# Side-chain recognition between a minibinder and an archaeal acetyltransferase

The starting design was a helical minibinder of 79 residues, set against ribosomal protein S18-alanine N-acetyltransferase from Thermococci.

Target sequence: MSTSAREVTRRIPLAMVVIRPVKLFDIPEIMRIERESFSEAYPRGLFLVFLENNPDTFLVAEYNGKVIGYVMAYLRPDLEGHIMSIAVDPAYRGNGIGSALLTEAIERLIQKGARYIGLEVRVSNERAIGLYERFGFRKVKRVIGYYSDGEDAYYMLLPAEEWRGS

Starting design: MTLDEKIKKVMEEYKPLMEKAFKEGDFKKTRELFLQMWKKIDDMFSENGVSLEDQYEKLEVHMAAEPSLLNMKQASNEQ

Co-folded model of the target and the binder:
Amino acid sequence: MSTSAREVTRRIPLAMVVIRPVKLFDIPEIMRIERESFSEAYPRGLFLVFLENNPDTFLVAEYNGKVIGYVMAYLRPDLEGHIMSIAVDPAYRGNGIGSALLTEAIERLIQKGARYIGLEVRVSNERAIGLYERFGFRKVKRVIGYYSDGEDAYYMLLPAEEWRGS
Amino acid sequence: MTLDEKIKKVMEEYKPLMEKAFKEGDFKKTRELFLQMWKKIDDMFSENGVSLEDQYEKLEVHMAAEPSLLNMKQASNEQ
Repeated sequence: MSTSAREVTRRIPLAMVVIRPVKLFDIPEIMRIERESFSEAYPRGLFLVFLENNPDTFLVAEYNGKVIGYVMAYLRPDLEGHIMSIAVDPAYRGNGIGSALLTEAIERLIQKGARYIGLEVRVSNERAIGLYERFGFRKVKRVIGYYSDGEDAYYMLLPAEEWRGS
Repeated sequence: MTLDEKIKKVMEEYKPLMEKAFKEGDFKKTRELFLQMWKKIDDMFSENGVSLEDQYEKLEVHMAAEPSLLNMKQASNEQ
């Protein structure tokens, strides 16, 4: 029996995970998770300005006082709710935390008036694409060379009207 | 120059570059300039030993004085 990938992750009860708005003291842990999750980590100042401007849709997942995931989302003037970044601490993946973060972000964006929810994802990230498609996101456009290493992105959209009521 | 004056100068340097790139439809360049600006500001805070709370307070003041930079955040996300 192979357990190599699963042995690095913890099993936790999702019911004990709290999704809540980010507070300033969460930023160091958010940055740690960001750096462990992405090759192009955002600078600290961007997180701080994002917090100032988007307090309702910048969220953490907290378990036993520990930040174990986050989502950065905001509503654009054209009423697209945009998921800018979402990540789960590698040690806690596989517990539904990413889906819980995404669900709450979408619901808050819709409450703020979003007509669509949008995001970019690496074309090679089949797991994330599969997740987004199960949420009802559809590939709309392939953005050539979007990432700094030259990889393309899919731009994906979910119409707010289809959320949970499709 | 004070730290606040240096921050303001960096924002004034990058704003027209980002506006030009955005008007030209070069949204990748707009995003790159935006991230470069914030990296410079991060480095200045680190070099001056500024606490996270003080960084947040200073950025709040600078963003209130430069509301067009909030709109550049929106521009850098139009891909």

Binder helix 3 laid L52, Y56, L59 and M63 along a largely hydrophobic helical surface that included target L24, L48 and V49. From helix 2, W38 and D42 met the target's P43–G45 segment, where a loop entered a helix, while L70 of helix 4 rested on target N53. All structures and binding effects here were predicted by computation, and none was measured experimentally.

## Step 1. K39Y/L59K

Binder K39, in helix 2, had only grazed target P43, whereas L59, in helix 3, had rested against target L48 and V49. Predicted binding was reduced, and the starting design remained the running best. The variant could not be placed reliably, so its contacts were unknown. Losing the leucine's hydrophobic packing may have contributed, but the two replacements were not separated.

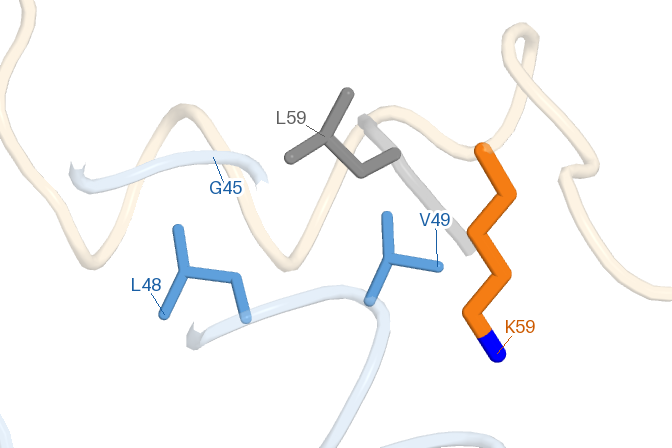
L59K, with the variant laid onto the earlier pose, showing the old side chain in gray, the new one in orange, and target G45, L48 and V49 in blue. Throughout, dashed lines are the polar contacts of just the one model drawn; the text goes by what most predictions agree on, which may be fewer bonds.

## Step 2. E60K/E78G

In helix 3, binder E60 had lain against target E52, bringing like charges together. E78, in the binder's terminal loop, had no lasting contact. The variant was expected to be a much stronger binder and became the running best. K60 still lay against target E52, and G78 remained free. Binder R31 gained contact with target Y146, and binder L52 with target I27. Relief of charge repulsion was the likeliest explanation, although a contribution from G78 could not be excluded.

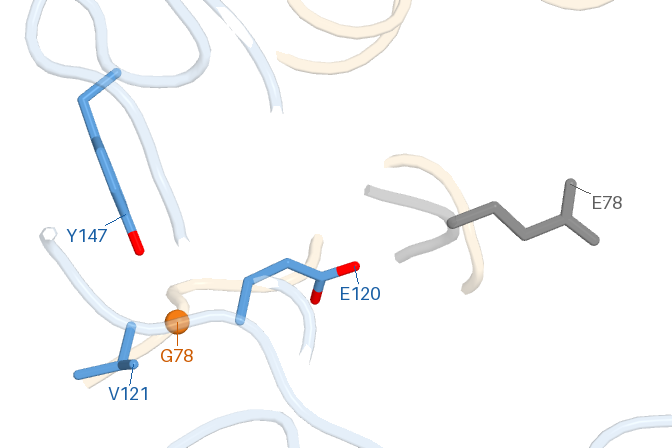
E78G near target E120, V121 and Y147, with the old binder laid onto the new pose.

## Step 3. Q55K/A75E

Binder Q55, in helix 3, had leaned on target R44 and hydrogen-bonded to it, while A75, in helix 4, had no regular partner. Predicted binding was greatly reduced, and the pair was dropped. No dependable binding geometry emerged. Glutamine can accept a hydrogen bond from arginine, whereas lysine cannot and also repels it, which plausibly explained part of the loss.

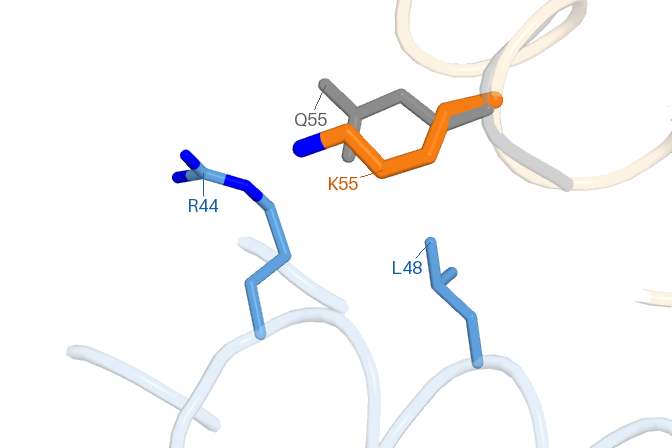
Q55K beside target R44 and L48.

## Step 4. Y56R/S76A

Binder Y56, in helix 3, had nestled among target L24, L48, L51 and E52, with a hydrogen bond to the last. S76, in helix 4, had brushed target E120 and Y146. A much weaker binder was predicted, so the running best stood. R56 formed a salt bridge with target E52 and still touched L24, but left L48 and L51. Binder A76 remained marginal. The charge pair apparently could not repay the loss of an aromatic ring from a hydrophobic patch.

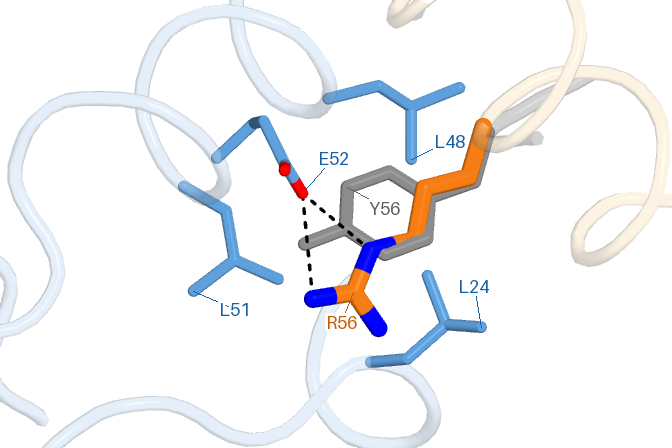
Y56R among target L24, L48, L51 and E52.

## Step 5. R31Y/N77D

From helix 2, binder R31 had formed a salt bridge with target E40 and lain against Y146. Binder N77, in the terminal loop, had no settled contact. Predicted binding was sharply reduced, and neither replacement was kept. The binder shifted, with Y31 meeting target Y42. D77 made a backbone hydrogen bond to target Y146 but sat close to the acidic E120. The lost salt bridge, the new repulsion or both could have been responsible.

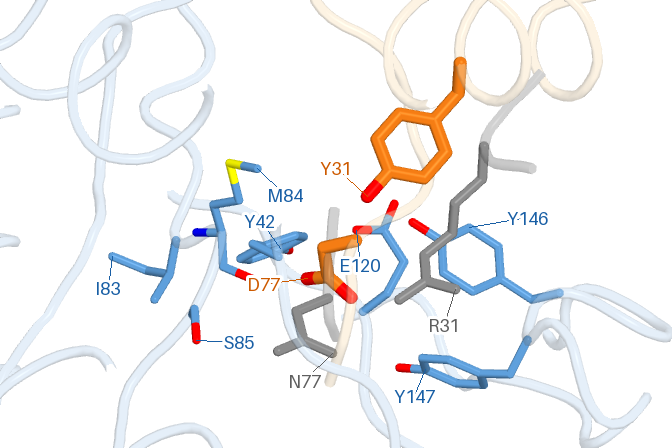
R31Y/N77D with target Y42, I83, M84, S85, E120, Y146 and Y147.

## Step 6. L35D/A75G

Binder L35, in helix 2, had rested on target Y42, while A75, in helix 4, had been unengaged. This variant was expected to be a far weaker binder and was set aside. D35 held no stable contact, and G75 only skimmed the target. The binder also lost contacts from R31, D42 and S46 to target Y146, P43 and R44, respectively. A short carboxylate probably made a poor substitute for leucine beside an aromatic ring, and glycine may have loosened helix 4.

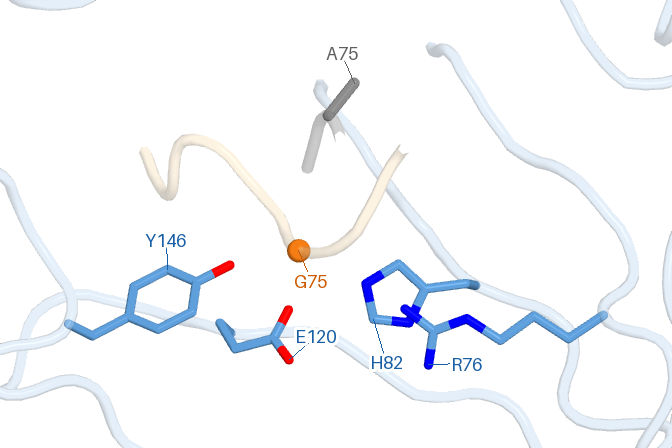
A75G near target R76, H82, E120 and Y146, with the old binder laid onto the new pose.

## Step 7. D42V/Q55S

Binder D42, in helix 2, had touched target P43 and R44 and hydrogen-bonded to the backbone of R44 and G45. Q55, in helix 3, had also bonded to target R44. The pair greatly reduced predicted binding and was discarded. The complex could not be modelled with confidence. Aspartate suits the exposed backbone NH groups at the start of a helix, which a valine side chain cannot satisfy, and serine may have been too short to reach the arginine.

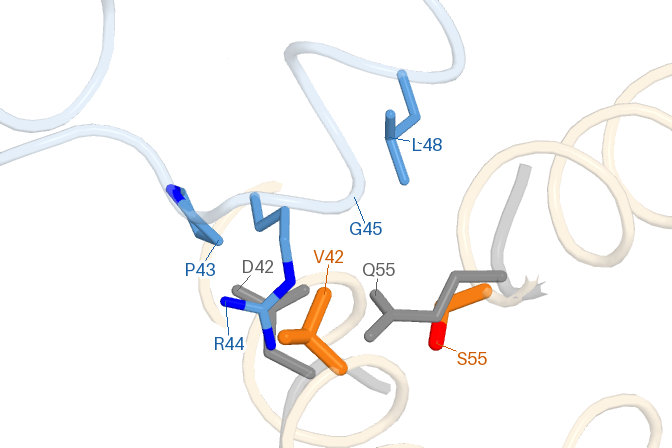
D42V/Q55S near target P43, R44, G45 and L48, with the variant laid onto the earlier pose.

## Step 8. M63L/M72K

Binder M63, in helix 3, had touched target V49. M72, in helix 4, had covered target L46, F50 and Y74, with a backbone hydrogen bond to the tyrosine. Predicted binding was reduced, leaving the running best in place. L63 preserved the contact with target V49, but K72 found no steady partner. This pointed to the charge introduced at a hydrophobic site as the more probable cause.

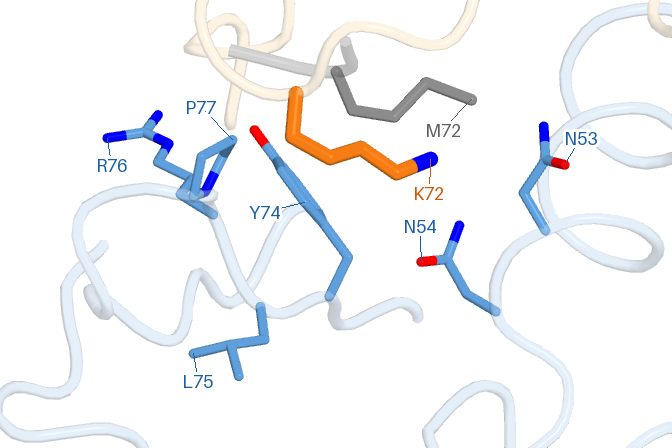
M72K near target N53, N54, Y74, L75, R76 and P77, with the old binder laid onto the new pose.

## Step 9. Y56K/G78I

Binder Y56 had spanned target L24, L48, L51 and E52, while G78, in the terminal loop, had no persistent contact. The result was expected to be a weaker binder and was not retained. K56 touched target L51 and formed a salt bridge with E52, but gave up L24 and L48. Binder I78 reached target Y42. As with arginine, a salt bridge seemed a poor exchange for the ring's broad packing.

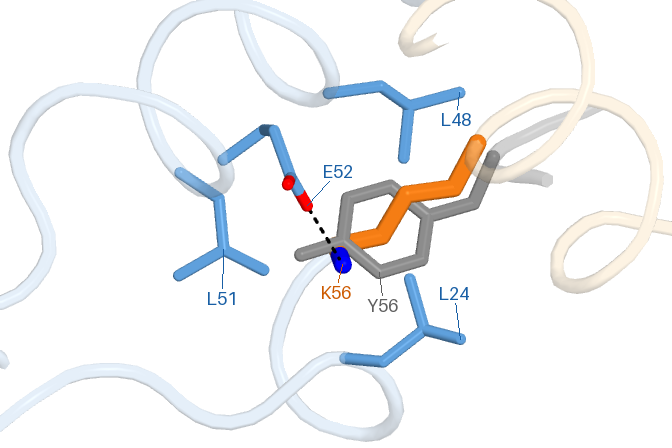
Y56K among target L24, L48, L51 and E52.

## Step 10. W38S

The bulky binder W38, in helix 2, had lain across target P43, G45, L46 and V49. Predicted binding was improved, and this variant became the running best. S38 still touched target P43 and hydrogen-bonded to the backbone of L46. The binder shifted, bringing its L35 onto target P43 and its K28 into hydrogen bonds with the backbone of target G145 and Y147. Despite its extensive contacts, tryptophan had perhaps propped helix 2 away from a better seat.

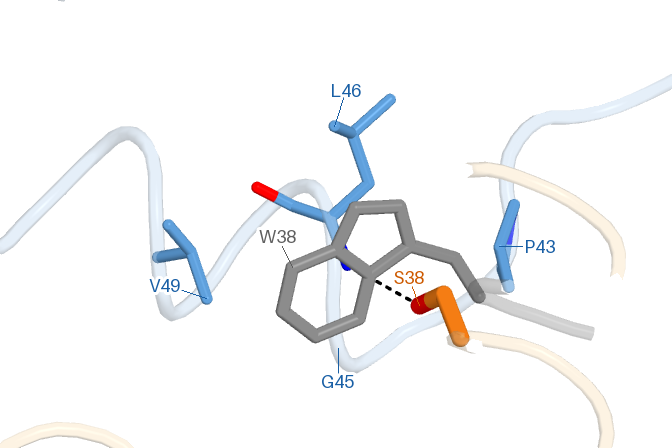
W38S facing target P43, G45, L46 and V49.

## Step 11. S38L/K73F

Binder S38 had touched target P43 and bonded to the L46 backbone, while binder K73, in helix 4, had scarcely reached target M84. A stronger binder was predicted, and both replacements entered the running best. L38 settled against target P43 and L46, and F73 against target L46, F50 and M84. Binder L35 also reached target L46, and binder Q74 hydrogen-bonded to target N54. Fuller hydrophobic burial around target L46 was the likely benefit, though neither replacement could be credited alone.

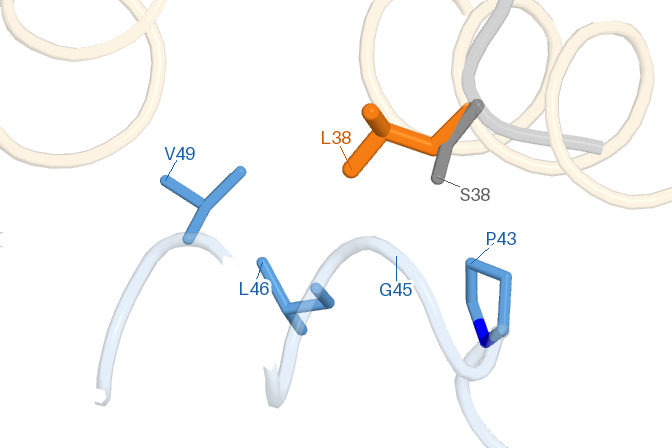
S38L facing target P43, G45, L46 and V49.

## Step 12. L38H/D42Y

In helix 2, binder L38 had covered target P43 and L46, and binder D42 had bonded to the backbone of target R44 and G45. Predicted binding was reduced, so the pair was not carried forward. H38 touched target P43 and G45 but left L46. Binder Y42 lay against target R44 without the backbone hydrogen bonds. Losing those bonds and thinning the hydrophobic cover were both plausible costs.

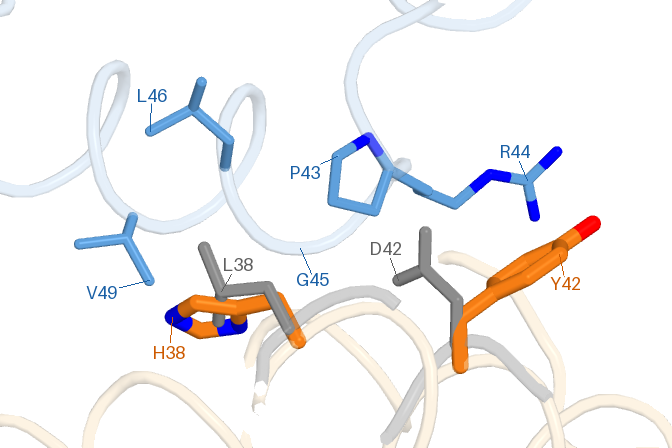
L38H/D42Y with target P43, R44, G45, L46 and V49.

## Step 13. P16K/D43E

Neither binder P16, in helix 1, nor D43, in helix 2, had engaged the target consistently. Predicted binding was essentially unchanged, and the running best was retained. The new side chains were equally unengaged, which presumably explained why their chemistry mattered little.

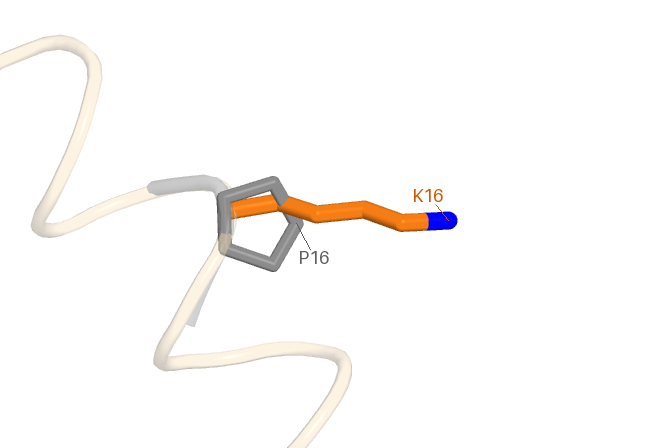
P16K, with no target residue near enough to be drawn.

## Step 14. R31M/F34V

Binder R31 had rested against target Y146, and its helix 2 neighbor F34 had made glancing contact with target L46. The variant was expected to be a weaker binder and was dropped. M31 left target Y146 and only brushed L46 and M84, while binder V34 had no stable contact. The lost tyrosine contact may have mattered, or the smaller valine may have supported the binder's own fold less well.

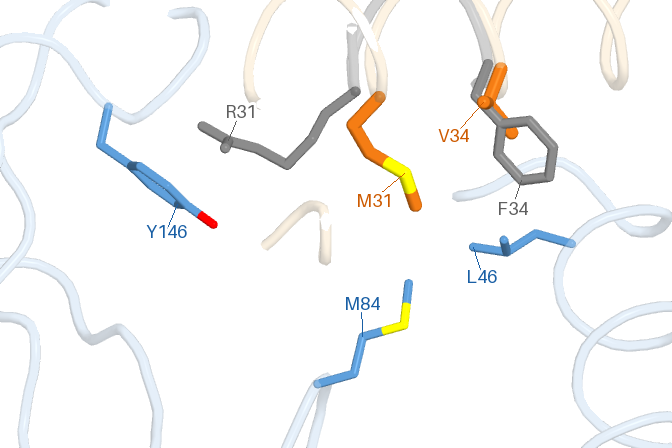
R31M/F34V with target L46, M84 and Y146.

## Step 15. R31K/A75M

Binder R31 had lain on target Y146, and A75, in helix 4, had lightly touched target R76. These replacements left predicted binding about the same and were not adopted. K31 kept the contact with target Y146 and added a hydrogen bond, suggesting that another long, basic side chain could serve. M75 lay against target R76 and P77, but this added contact brought no evident net gain.

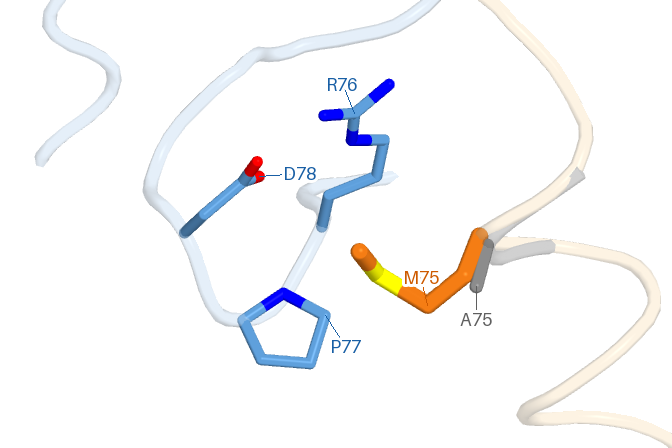
A75M beside target R76, P77 and D78.

## Step 16. L35H

Binder L35, in helix 2, had contacted target Y42, P43 and L46. Predicted binding was effectively unchanged, and leucine stayed in the running best. H35 lost target L46 but kept Y42 and P43. Its ring apparently supplied enough of the packing that aspartate had failed to provide.

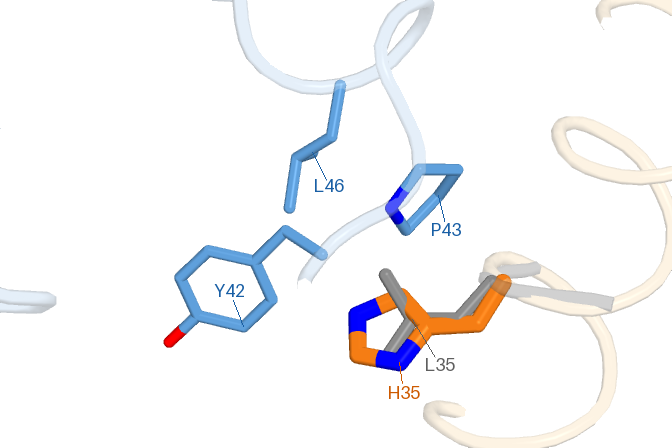
L35H against target Y42, P43 and L46.

## Step 17. L59R/Q79S

Binder L59, in helix 3, had rested on target G45 and L48, while the binder's terminal Q79 had skimmed target R76, E120 and K141. No appreciable change in binding was predicted, and the running best stood. R59 kept both of leucine's partners, probably through its aliphatic stem, and S79 made backbone hydrogen bonds with target E80 and Y155. A positive charge at position 59 was thus tolerated in this setting, a caution against blaming charge alone in step 1.

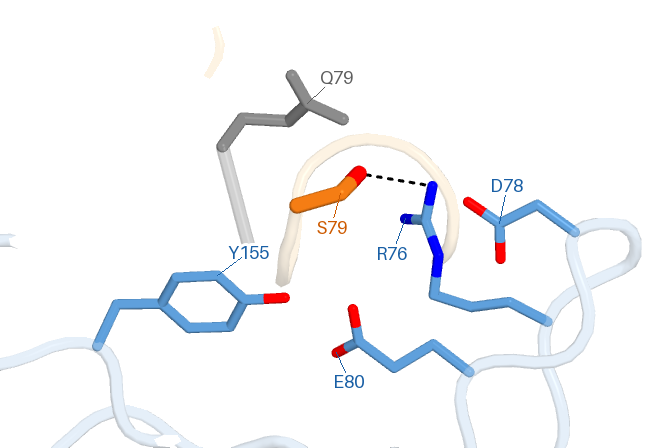
Q79S near target R76, D78, E80 and Y155, with the old binder laid onto the new pose.

## The resulting design

The best design overall came from step 11 and differed from the start by W38L/E60K/K73F/E78G. It was expected to be a much stronger binder than the starting design, and its interface was modelled with confidence.

Final design: MTLDEKIKKVMEEYKPLMEKAFKEGDFKKTRELFLQMLKKIDDMFSENGVSLEDQYEKLKVHMAAEPSLLNMFQASNGQ

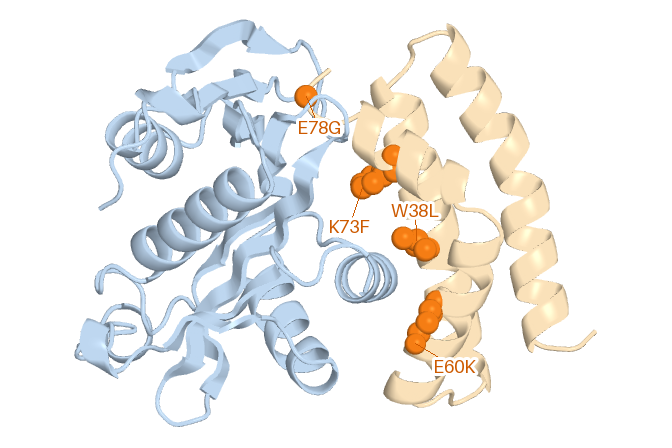
The final complex, with the target in pale blue, the binder in pale orange and the side chains that differ from the start as orange spheres.

## What this target asked of a binder

The predictions favored hydrophobic cover over the target's helical surface, edged by well-matched polar groups. Because most replacements came in pairs, individual preferences were largely inferred.

On binder helix 3, L52 and an aromatic Y56 covered the patch around target L24 and L48, and lysine at 60 suited target E52. On helix 2, aspartate at 42 met the backbone of target R44 and G45, leucine or histidine at 35 covered target Y42 and P43, and arginine or lysine at 31 met target Y146. Serine at binder position 38 was preferred to tryptophan, and leucine there did better still when paired with phenylalanine at 73, both lying against target L46.

The predictions disfavored variants with an acid at binder position 35, 60 or 77, lysine at 55 beside target R44, or lysine in place of the hydrophobic M72. They also disfavored those that gave up the hydrogen bonds of binder D42 or traded the ring of Y56 for a salt bridge.